Engineer: What is the target, and where does the binder sit?

Analyst: It is a bacterial glutaredoxin domain-containing protein. The site spans a helix near its C-terminus and the neighbouring strands and loops, mixing hydrophobic and acidic side chains. Every structure and outcome here is an in silico prediction, with nothing measured.

Engineer: The target sequence is: MIKLKIYGSKNCKVCEKIKKSLENLKRKDVEYKEIENLSKEDLKELKEILKEKKEAELPLVVEGDQVCELITSEDVILAKCGNKIRVIYEKDYNEAIEVLRFFLK

The starting design, a 74-residue minibinder, is: QLTEDEIEELHLEAIDETANEAGLDPSKFKAMFKQAISHVKQKREQQGQDEEYVKKMMKIFLKILKVIIKMLQQ

Predicted complex (target, then binder):
Amino acid sequence: MIKLKIYGSKNCKVCEKIKKSLENLKRKDVEYKEIENLSKEDLKELKEILKEKKEAELPLVVEGDQVCELITSEDVILAKCGNKIRVIYEKDYNEAIEVLRFFLK
Amino acid sequence: QLTEDEIEELHLEAIDETANEAGLDPSKFKAMFKQAISHVKQKREQQGQDEEYVKKMMKIFLKILKVIIKMLQQ
């Protein structure tokens, strides 16, 4: 299973909303990391991922070594990671996953 | 109070408007919606869920569709 990394900050309201949702759902497909508390190894990995990007906004979603594009409409956040689409935030997460599969057939 | 069929038609109109505003052909999205709702209705019968479940799934579908349409514009 490919695992997402989400980098956030305590000073980012959207990031905190995502963090709480991940904890409530007990999602094992996502690691949430706060930039205020990055380990030495996490920081090294993040710098390598961003070396060719001029600017990064939080929340930052990464799959492997690829930065994903976030698209938000209403109260939904999706990530486009190459040609894959992942649900980052939806109040009804399991239903959102079921719906998304109709689009990705 | 609107029936499930009336709500479905309103969602089809919303898909039509959203796709047209984005300069995209709405017919594929509407077909996908109809197919998805047919599947949701079948699942409702198997699991004994009520009409509110189908209405909820229609709302979530529209929310996700709007995001996907924004992705396709870019």
């Amino acid at each position: 299973m490919i695992k997402l990394k989400i980098y956030g900050s305590k000073n980012c309201k959207v990031c905190e909303k995502i963090k709480k949702s991940l904890e409530n759902l007990k999602r094992k497909d996502v690691e949430y990391k706060e930039i205020e508390n990055l380990s030495k190894e996490d920081l090294k990995e993040l710098k390598e991922i961003l070396k060719e990007k001029k600017e990064a906004e939080l929340p930052l979603v990464v799959e492997g070594d690829q930065v994903c594009e976030l698209i938000t409409s209403e109260d939904v956040i999706l990530a486009k990671c190459g040609n894959k689409i992942r649900v980052i935030y939806e109040k009804d997460y399991n239903e959102a996953i079921e719906v998304l599969r109709f689009f990705l057939k | 109070q609107l029936t499930e069929d009336e709500i479905e038609e309103l969602h089809l109109e919303a898909i039509d408007e959203t796709a047209n505003e984005a300069g995209l052909d709405p017919s594929k999205f509407k077909a996908m919606f109809k197919q998805a709702i047919s599947h949701v209705k079948q699942k409702r019968e198997q699991q004994g869920q009520d009409e509110e479940y189908v209405k909820k799934m229609m709302k979530i579908f529209l929310k996700i569709l709007k995001v996907i349409i924004k992705m396709l514009q870019q």

It faces the target with its second and third helices. What does Val67Asn in the third helix do?

Analyst: Predicted affinity falls. Val67 lies against the target's Ile71, Ser73, Val76 and Leu78, and with asparagine the binder cannot be placed reliably. A polar amide probably suits this mostly hydrophobic patch poorly.

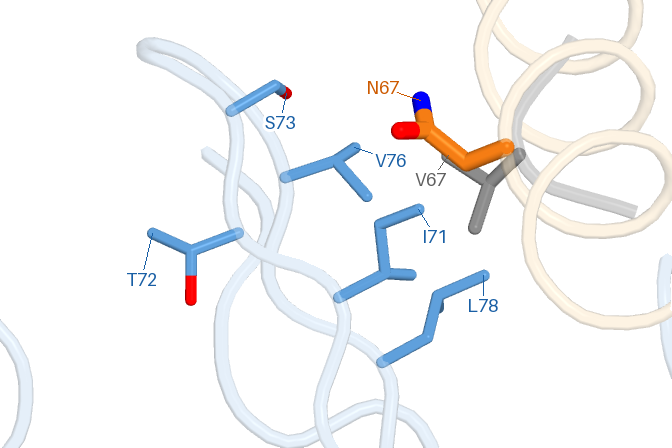
Val67Asn beside target Ile71, Ser73, Val76 and Leu78, with the old side chain gray, the new one orange and target residues blue. These views use one predicted model apiece and draw its polar contacts as dashes; the discussion ignores those that don't recur across predictions.

Engineer: And Phe33Tyr, in the second helix?

Analyst: Predicted affinity rises, and this variant becomes the parent sequence. Neither ring makes lasting contact with the target, so the effect is probably indirect. Elsewhere, binder Ala36 gains contact with target Phe103, while binder Ile64 loses target Ala96.

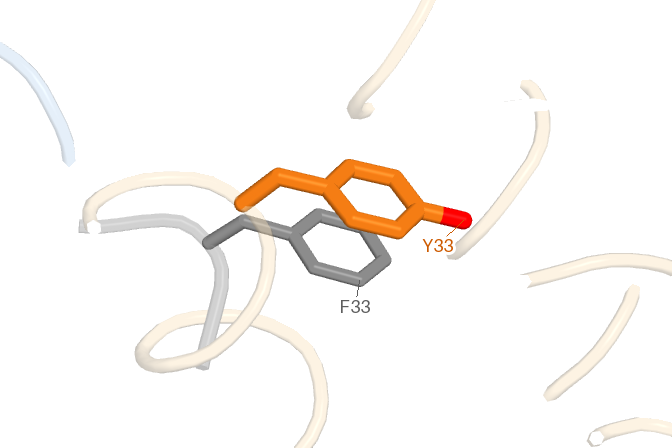
Phe33Tyr, with no target residue near enough to draw.

Engineer: What about Gln35Val, on the same helix?

Analyst: It lowers predicted affinity. Gln35 rests against target Phe102, which valine only grazes. The longer side chain seems better able to reach the ring.

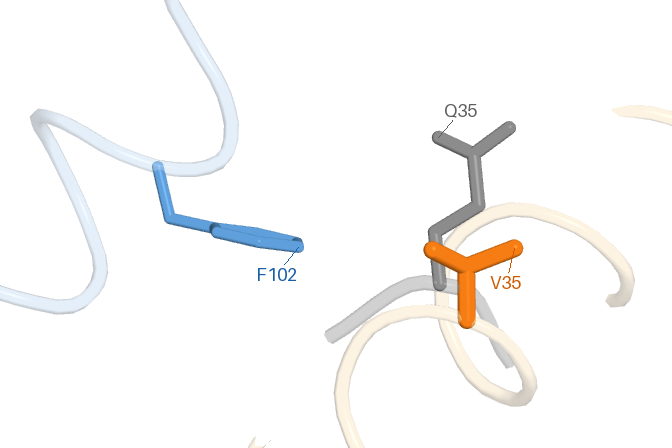
Gln35Val beside target Phe102.

Engineer: How does Ile60Tyr fare?

Analyst: Predicted affinity falls sharply. From the binder's third helix, Ile60 fits against target Asp92, Glu95 and Val99. The tyrosine variant has no dependable placement, perhaps because the ring is too bulky for that space.

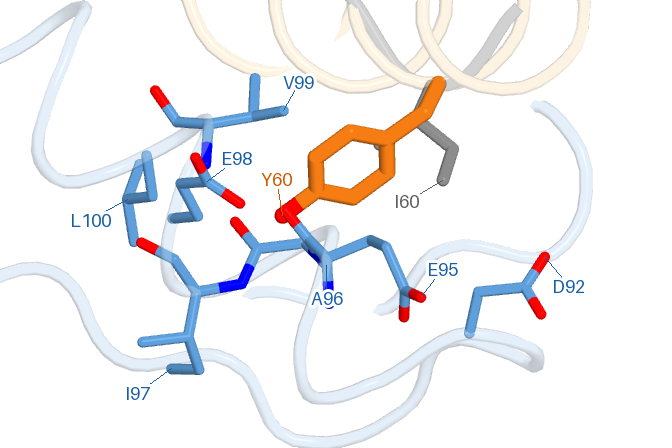
Ile60Tyr laid onto the earlier design's pose, near target Asp92, Glu95, Ala96 and Val99.

Engineer: And Met71Tyr, near the end of that helix?

Analyst: Predicted affinity falls. The binder's methionine touches target Ile71, Leu78 and Ile85. Tyrosine keeps Ile71, reaches Lys80 and hydrogen-bonds to Glu69, but leaves Leu78 and Ile85. The new bond apparently cannot repay the lost hydrophobic contact.

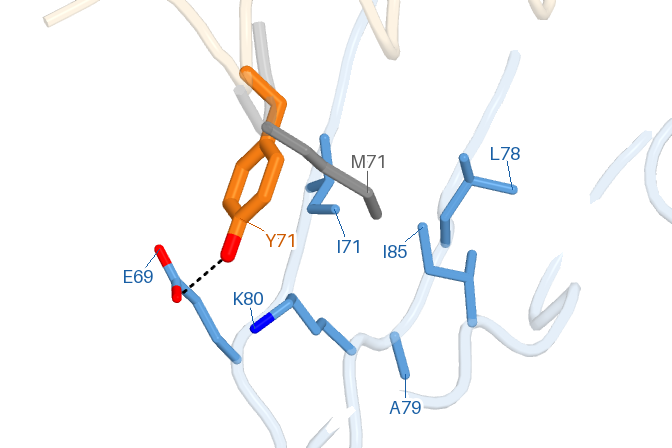
Met71Tyr among target Glu69, Ile71, Leu78, Lys80 and Ile85.

Engineer: What happens with Lys56Ser?

Analyst: There is a large fall in predicted affinity. Lys56, early in the third helix, forms salt bridges with target Asp92 and Glu95. Serine is short and uncharged, and holds on to neither.

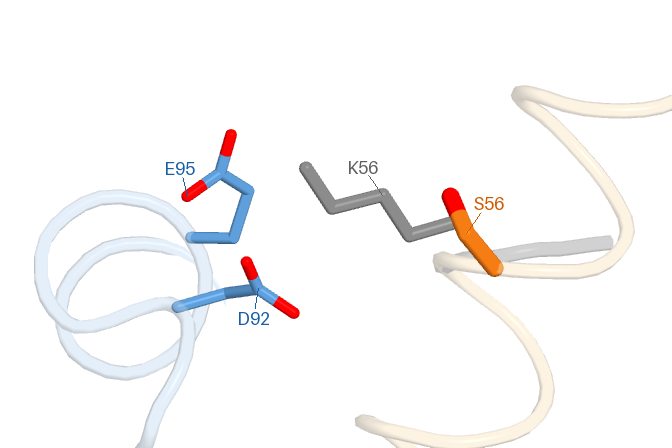
Lys56Ser opposite target Asp92 and Glu95.

Engineer: What does Val67Ala do?

Analyst: Predicted affinity rises, so the substitution joins Tyr33 in the parent sequence. Of valine's target neighbours, alanine keeps only Leu78, dropping Ile71, Ser73 and Val76. Given the asparagine result, the position seems to prefer something small and nonpolar, which may let the helix settle more comfortably.

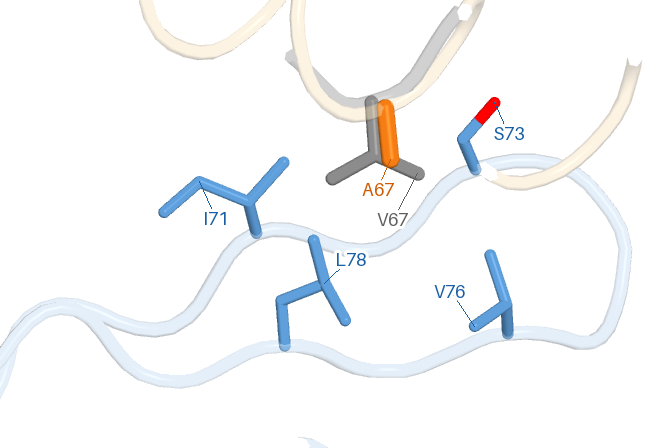
Val67Ala beside target Ile71, Ser73, Val76 and Leu78.

Engineer: How about Met32Trp/Phe61Tyr/Ile64Tyr?

Analyst: Predicted affinity falls steeply. Trp32 keeps methionine's contact with target Phe103, and Tyr61 adds Phe102 to Val99 and Phe103. Tyr64 leaves Phe103, spreads toward Val76, Leu78 and Ala96, and hydrogen-bonds to Glu90. Meanwhile binder Ala67 loses target Leu78. The added bulk may crowd the interface, but no single substitution can be blamed.

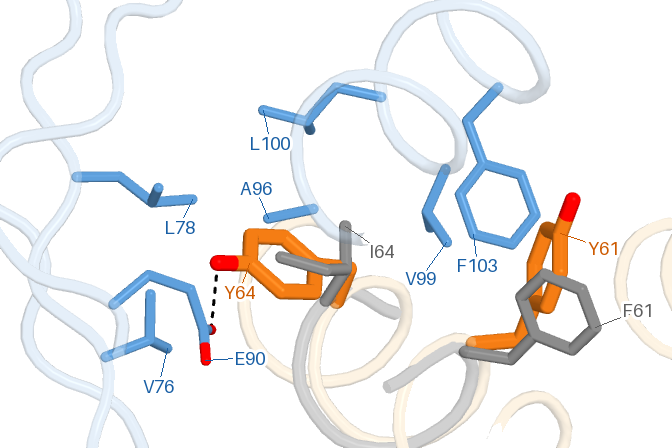
Ile64Tyr and Phe61Tyr near target Val76, Leu78, Glu90, Val99 and Phe103.

Engineer: And Leu65Ile?

Analyst: That lowers predicted affinity. Both side chains touch target Phe103, so the contacts do not explain it. Isoleucine's branching near the backbone may suit the third helix less well.

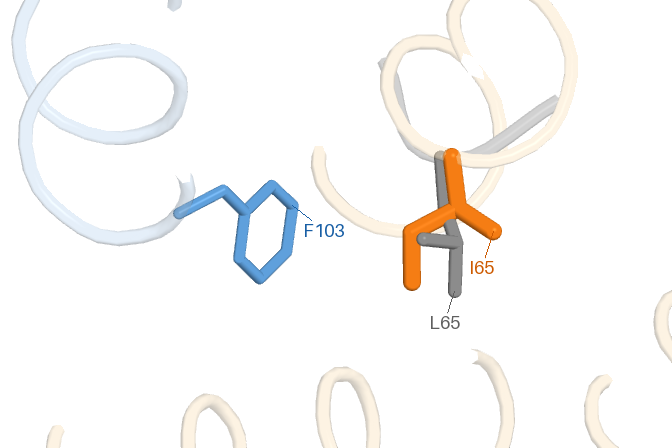
Leu65Ile beside target Phe103.

Engineer: What about Ile68Tyr, a turn further along?

Analyst: Predicted affinity falls a long way. Ile68 touches target Phe103, whereas tyrosine meets Ile85 instead, and binder Ala36 also loses Phe103. A large ring with a hydroxyl probably disturbs the fit around that phenylalanine.

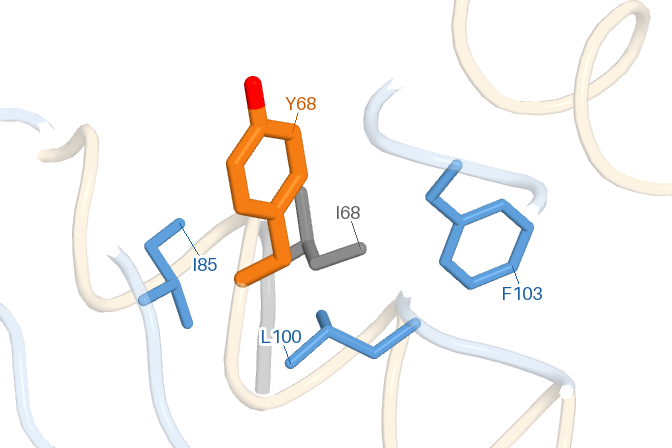
Ile68Tyr among target Ile85, Leu100 and Phe103.

Engineer: How does Lys56Glu compare?

Analyst: The fall in predicted affinity is large. The salt bridges to target Asp92 and Glu95 vanish, and glutamate brings a like charge toward them. Since neutral serine also does badly, losing the lysine is probably costly even without repulsion.

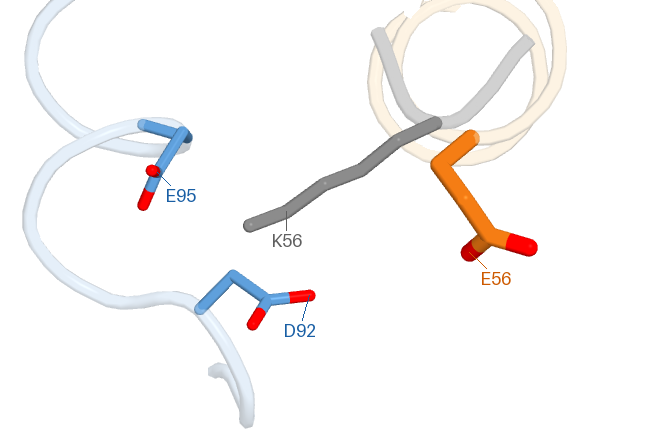
Lys56Glu opposite target Asp92 and Glu95.

Engineer: And Lys66Ile?

Analyst: Predicted affinity is about unchanged, and the parent sequence stays. Lys66 forms a salt bridge with Glu74 in a target loop, while isoleucine merely brushes Ser73. That bridge seems to contribute little, perhaps because it is exposed to water.

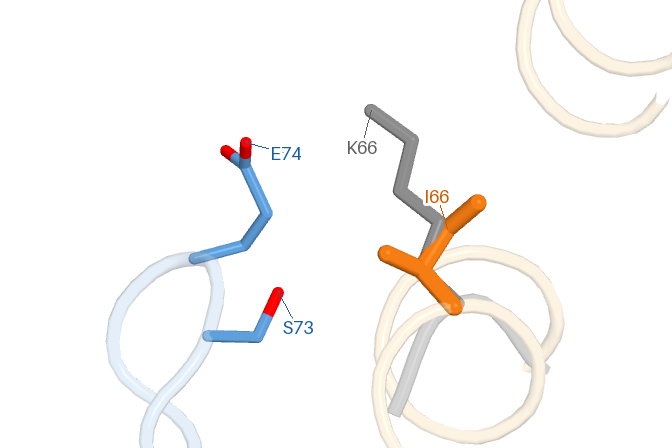
Lys66Ile near target Ser73 and Glu74.

Engineer: What does Lys70Ile do?

Analyst: Predicted affinity holds level, so lysine is kept. The binder exchanges a contact with target Ser73 for one with target Ile71, apparently an even trade.

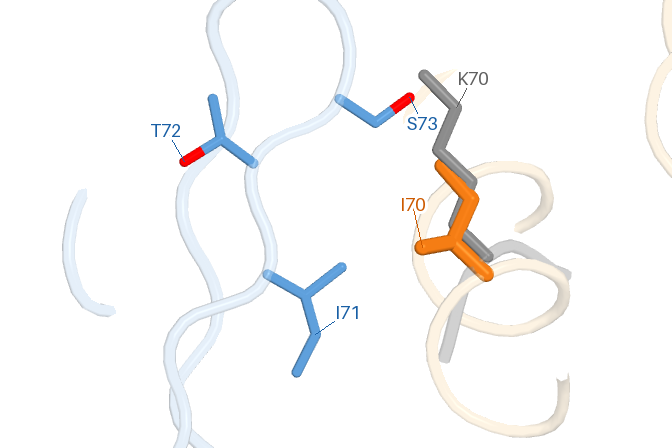
Lys70Ile beside target Ile71, Thr72 and Ser73.

Engineer: What about Leu65Asp?

Analyst: Predicted affinity falls heavily. Aspartate still touches target Phe103, but binder Ala36 no longer does. A charge beside that hydrophobic ring is probably costly, and aspartate, like isoleucine, favors a helix less than leucine does.

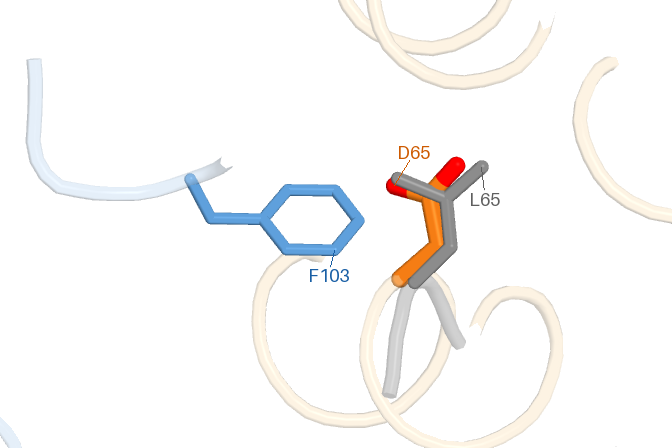
Leu65Asp beside target Phe103.

Engineer: And Ala36Trp, in the second helix?

Analyst: It leaves predicted affinity much the same and is not carried forward. Alanine touches target Phe102 and Phe103, while tryptophan touches Glu98, Val99 and Phe102. Binder Ile60 loses target Val99 and binder Ile64 loses target Leu100, so gains and losses may cancel.

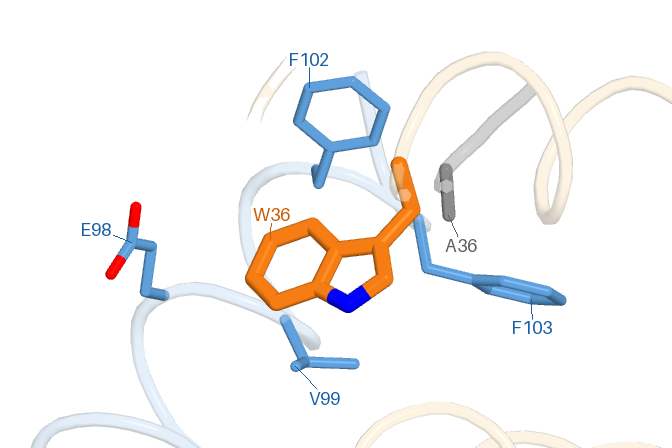
Ala36Trp near target Glu98, Val99, Phe102 and Phe103.

Engineer: How does Met71Tyr fare now that the parent sequence has Ala67?

Analyst: Predicted affinity falls, this time sharply. Tyrosine again trades target Leu78 and Ile85 for contact and a hydrogen bond with Glu69. Binder Ile60 and Ile64 also both lose target Val99, suggesting that the disturbance travels along the helix.

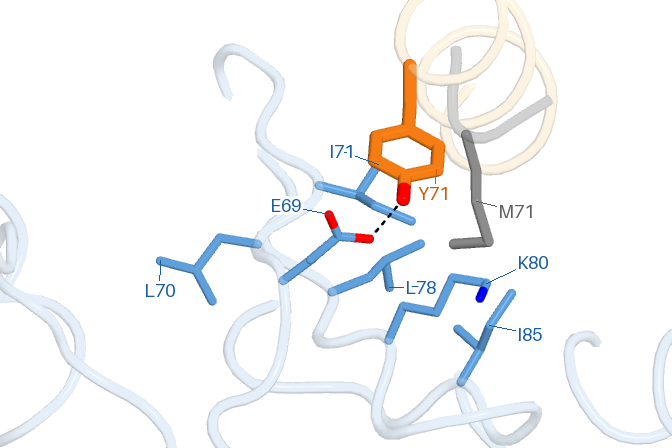
Met71Tyr among target Glu69, Ile71, Leu78, Lys80 and Ile85.

Engineer: What happens with Met32Lys/Ile64Val/Met71Leu?

Analyst: Together they lower predicted affinity. Lys32 keeps target Phe103 and adds hydrogen bonds to the backbone of Phe103 and Lys105. However, Val64 gives up Leu100 and Phe103 while gaining Ala96, and Leu71 misses Ile85. Binder Lys56 also loses its bridge to target Glu95. Thinner hydrophobic contact may contribute, though the individual effects cannot be separated.

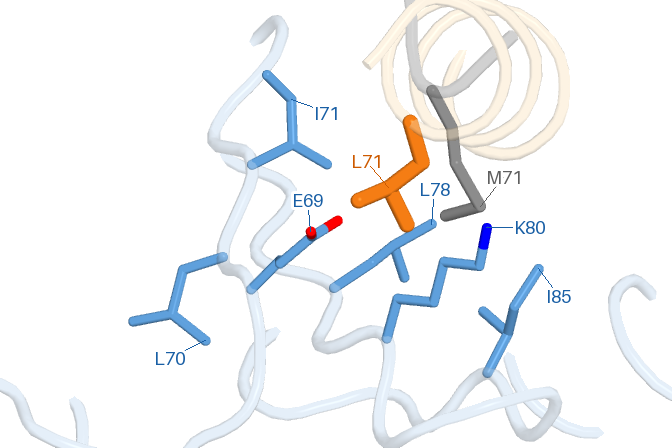
Met71Leu near target Ile71, Leu78, Lys80 and Ile85.

Engineer: And Phe61Gln/Ile68Leu/Met71Ile?

Analyst: Predicted affinity rises, and all three enter the parent sequence. Gln61 preserves the contacts with target Val99 and Phe103. Leu68 keeps Phe103 and adds Leu78, Ile85 and Leu100. The binder's new Ile71 retains methionine's target neighbours, Ile71, Leu78, Lys80 and Ile85. Binder Lys70 also hydrogen-bonds to the backbone of target Thr72. Fuller hydrophobic packing is a plausible cause, but the credit belongs to the set.

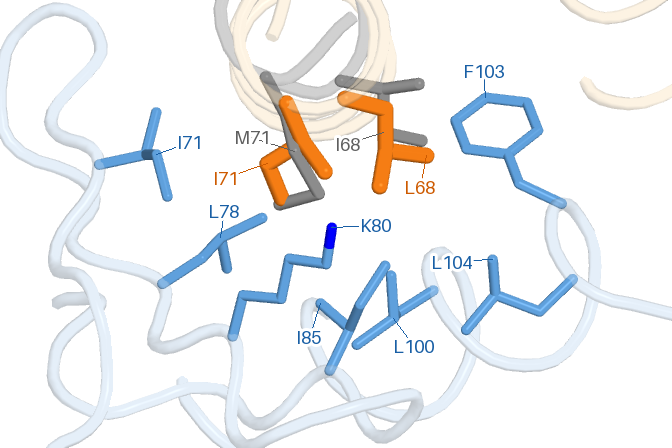
Met71Ile and Ile68Leu among target Ile71, Leu78, Lys80, Ile85, Leu100 and Phe103.

Engineer: What about Gln74Asn, at the binder's tip?

Analyst: Predicted affinity hardly moves, and glutamine stays. Both amides hydrogen-bond to target Glu69, so either length seems adequate.

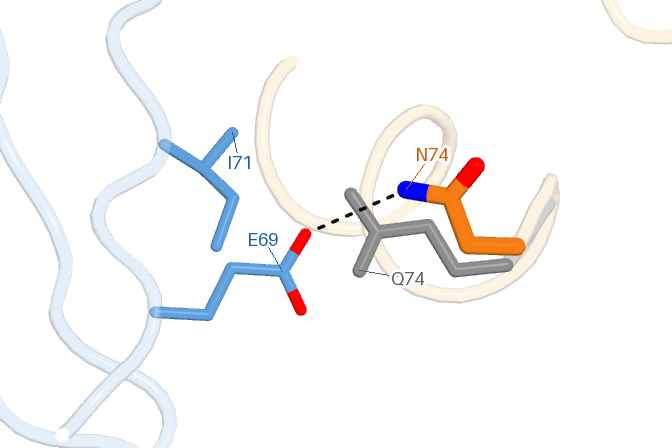
Gln74Asn near target Glu69 and Ile71.

Engineer: Which design comes out best overall?

Analyst: The one carrying Phe33Tyr/Phe61Gln/Val67Ala/Ile68Leu/Met71Ile. Its predicted affinity is far above that of the start, and its interface is modelled with confidence. Its sequence is: QLTEDEIEELHLEAIDETANEAGLDPSKFKAMYKQAISHVKQKREQQGQDEEYVKKMMKIQLKILKALIKILQQ

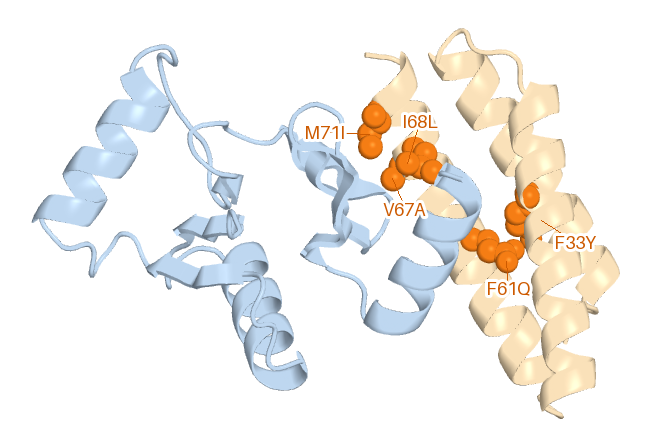
The whole final complex, with the target pale blue, the binder pale orange and side chains that differ from the start as orange spheres.

Engineer: So what does this target want from a binder?

Analyst: The predictions favor a third helix that lays aliphatic side chains along the target's Leu78, Ile85, Val99, Leu100 and Phe103. On the binder, that means isoleucine at 60, leucine at 65 and a small alanine at 67. Ile64, Leu68 and Ile71 complete the surface, with Gln61 alongside, though their support comes from combined substitutions. Lys56 is strongly favored opposite target Asp92 and Glu95, whereas the binder's lysines at 66 and 70 are each replaceable by isoleucine. On the second helix, the predictions favor Gln35 against target Phe102, and Tyr33 away from the interface.

They disfavor tyrosine at binder positions 60, 68 and 71, asparagine at 67, aspartate or isoleucine at 65, and a neutral or acidic replacement for Lys56. New hydrogen bonds do not appear to make up for a poorer hydrophobic fit.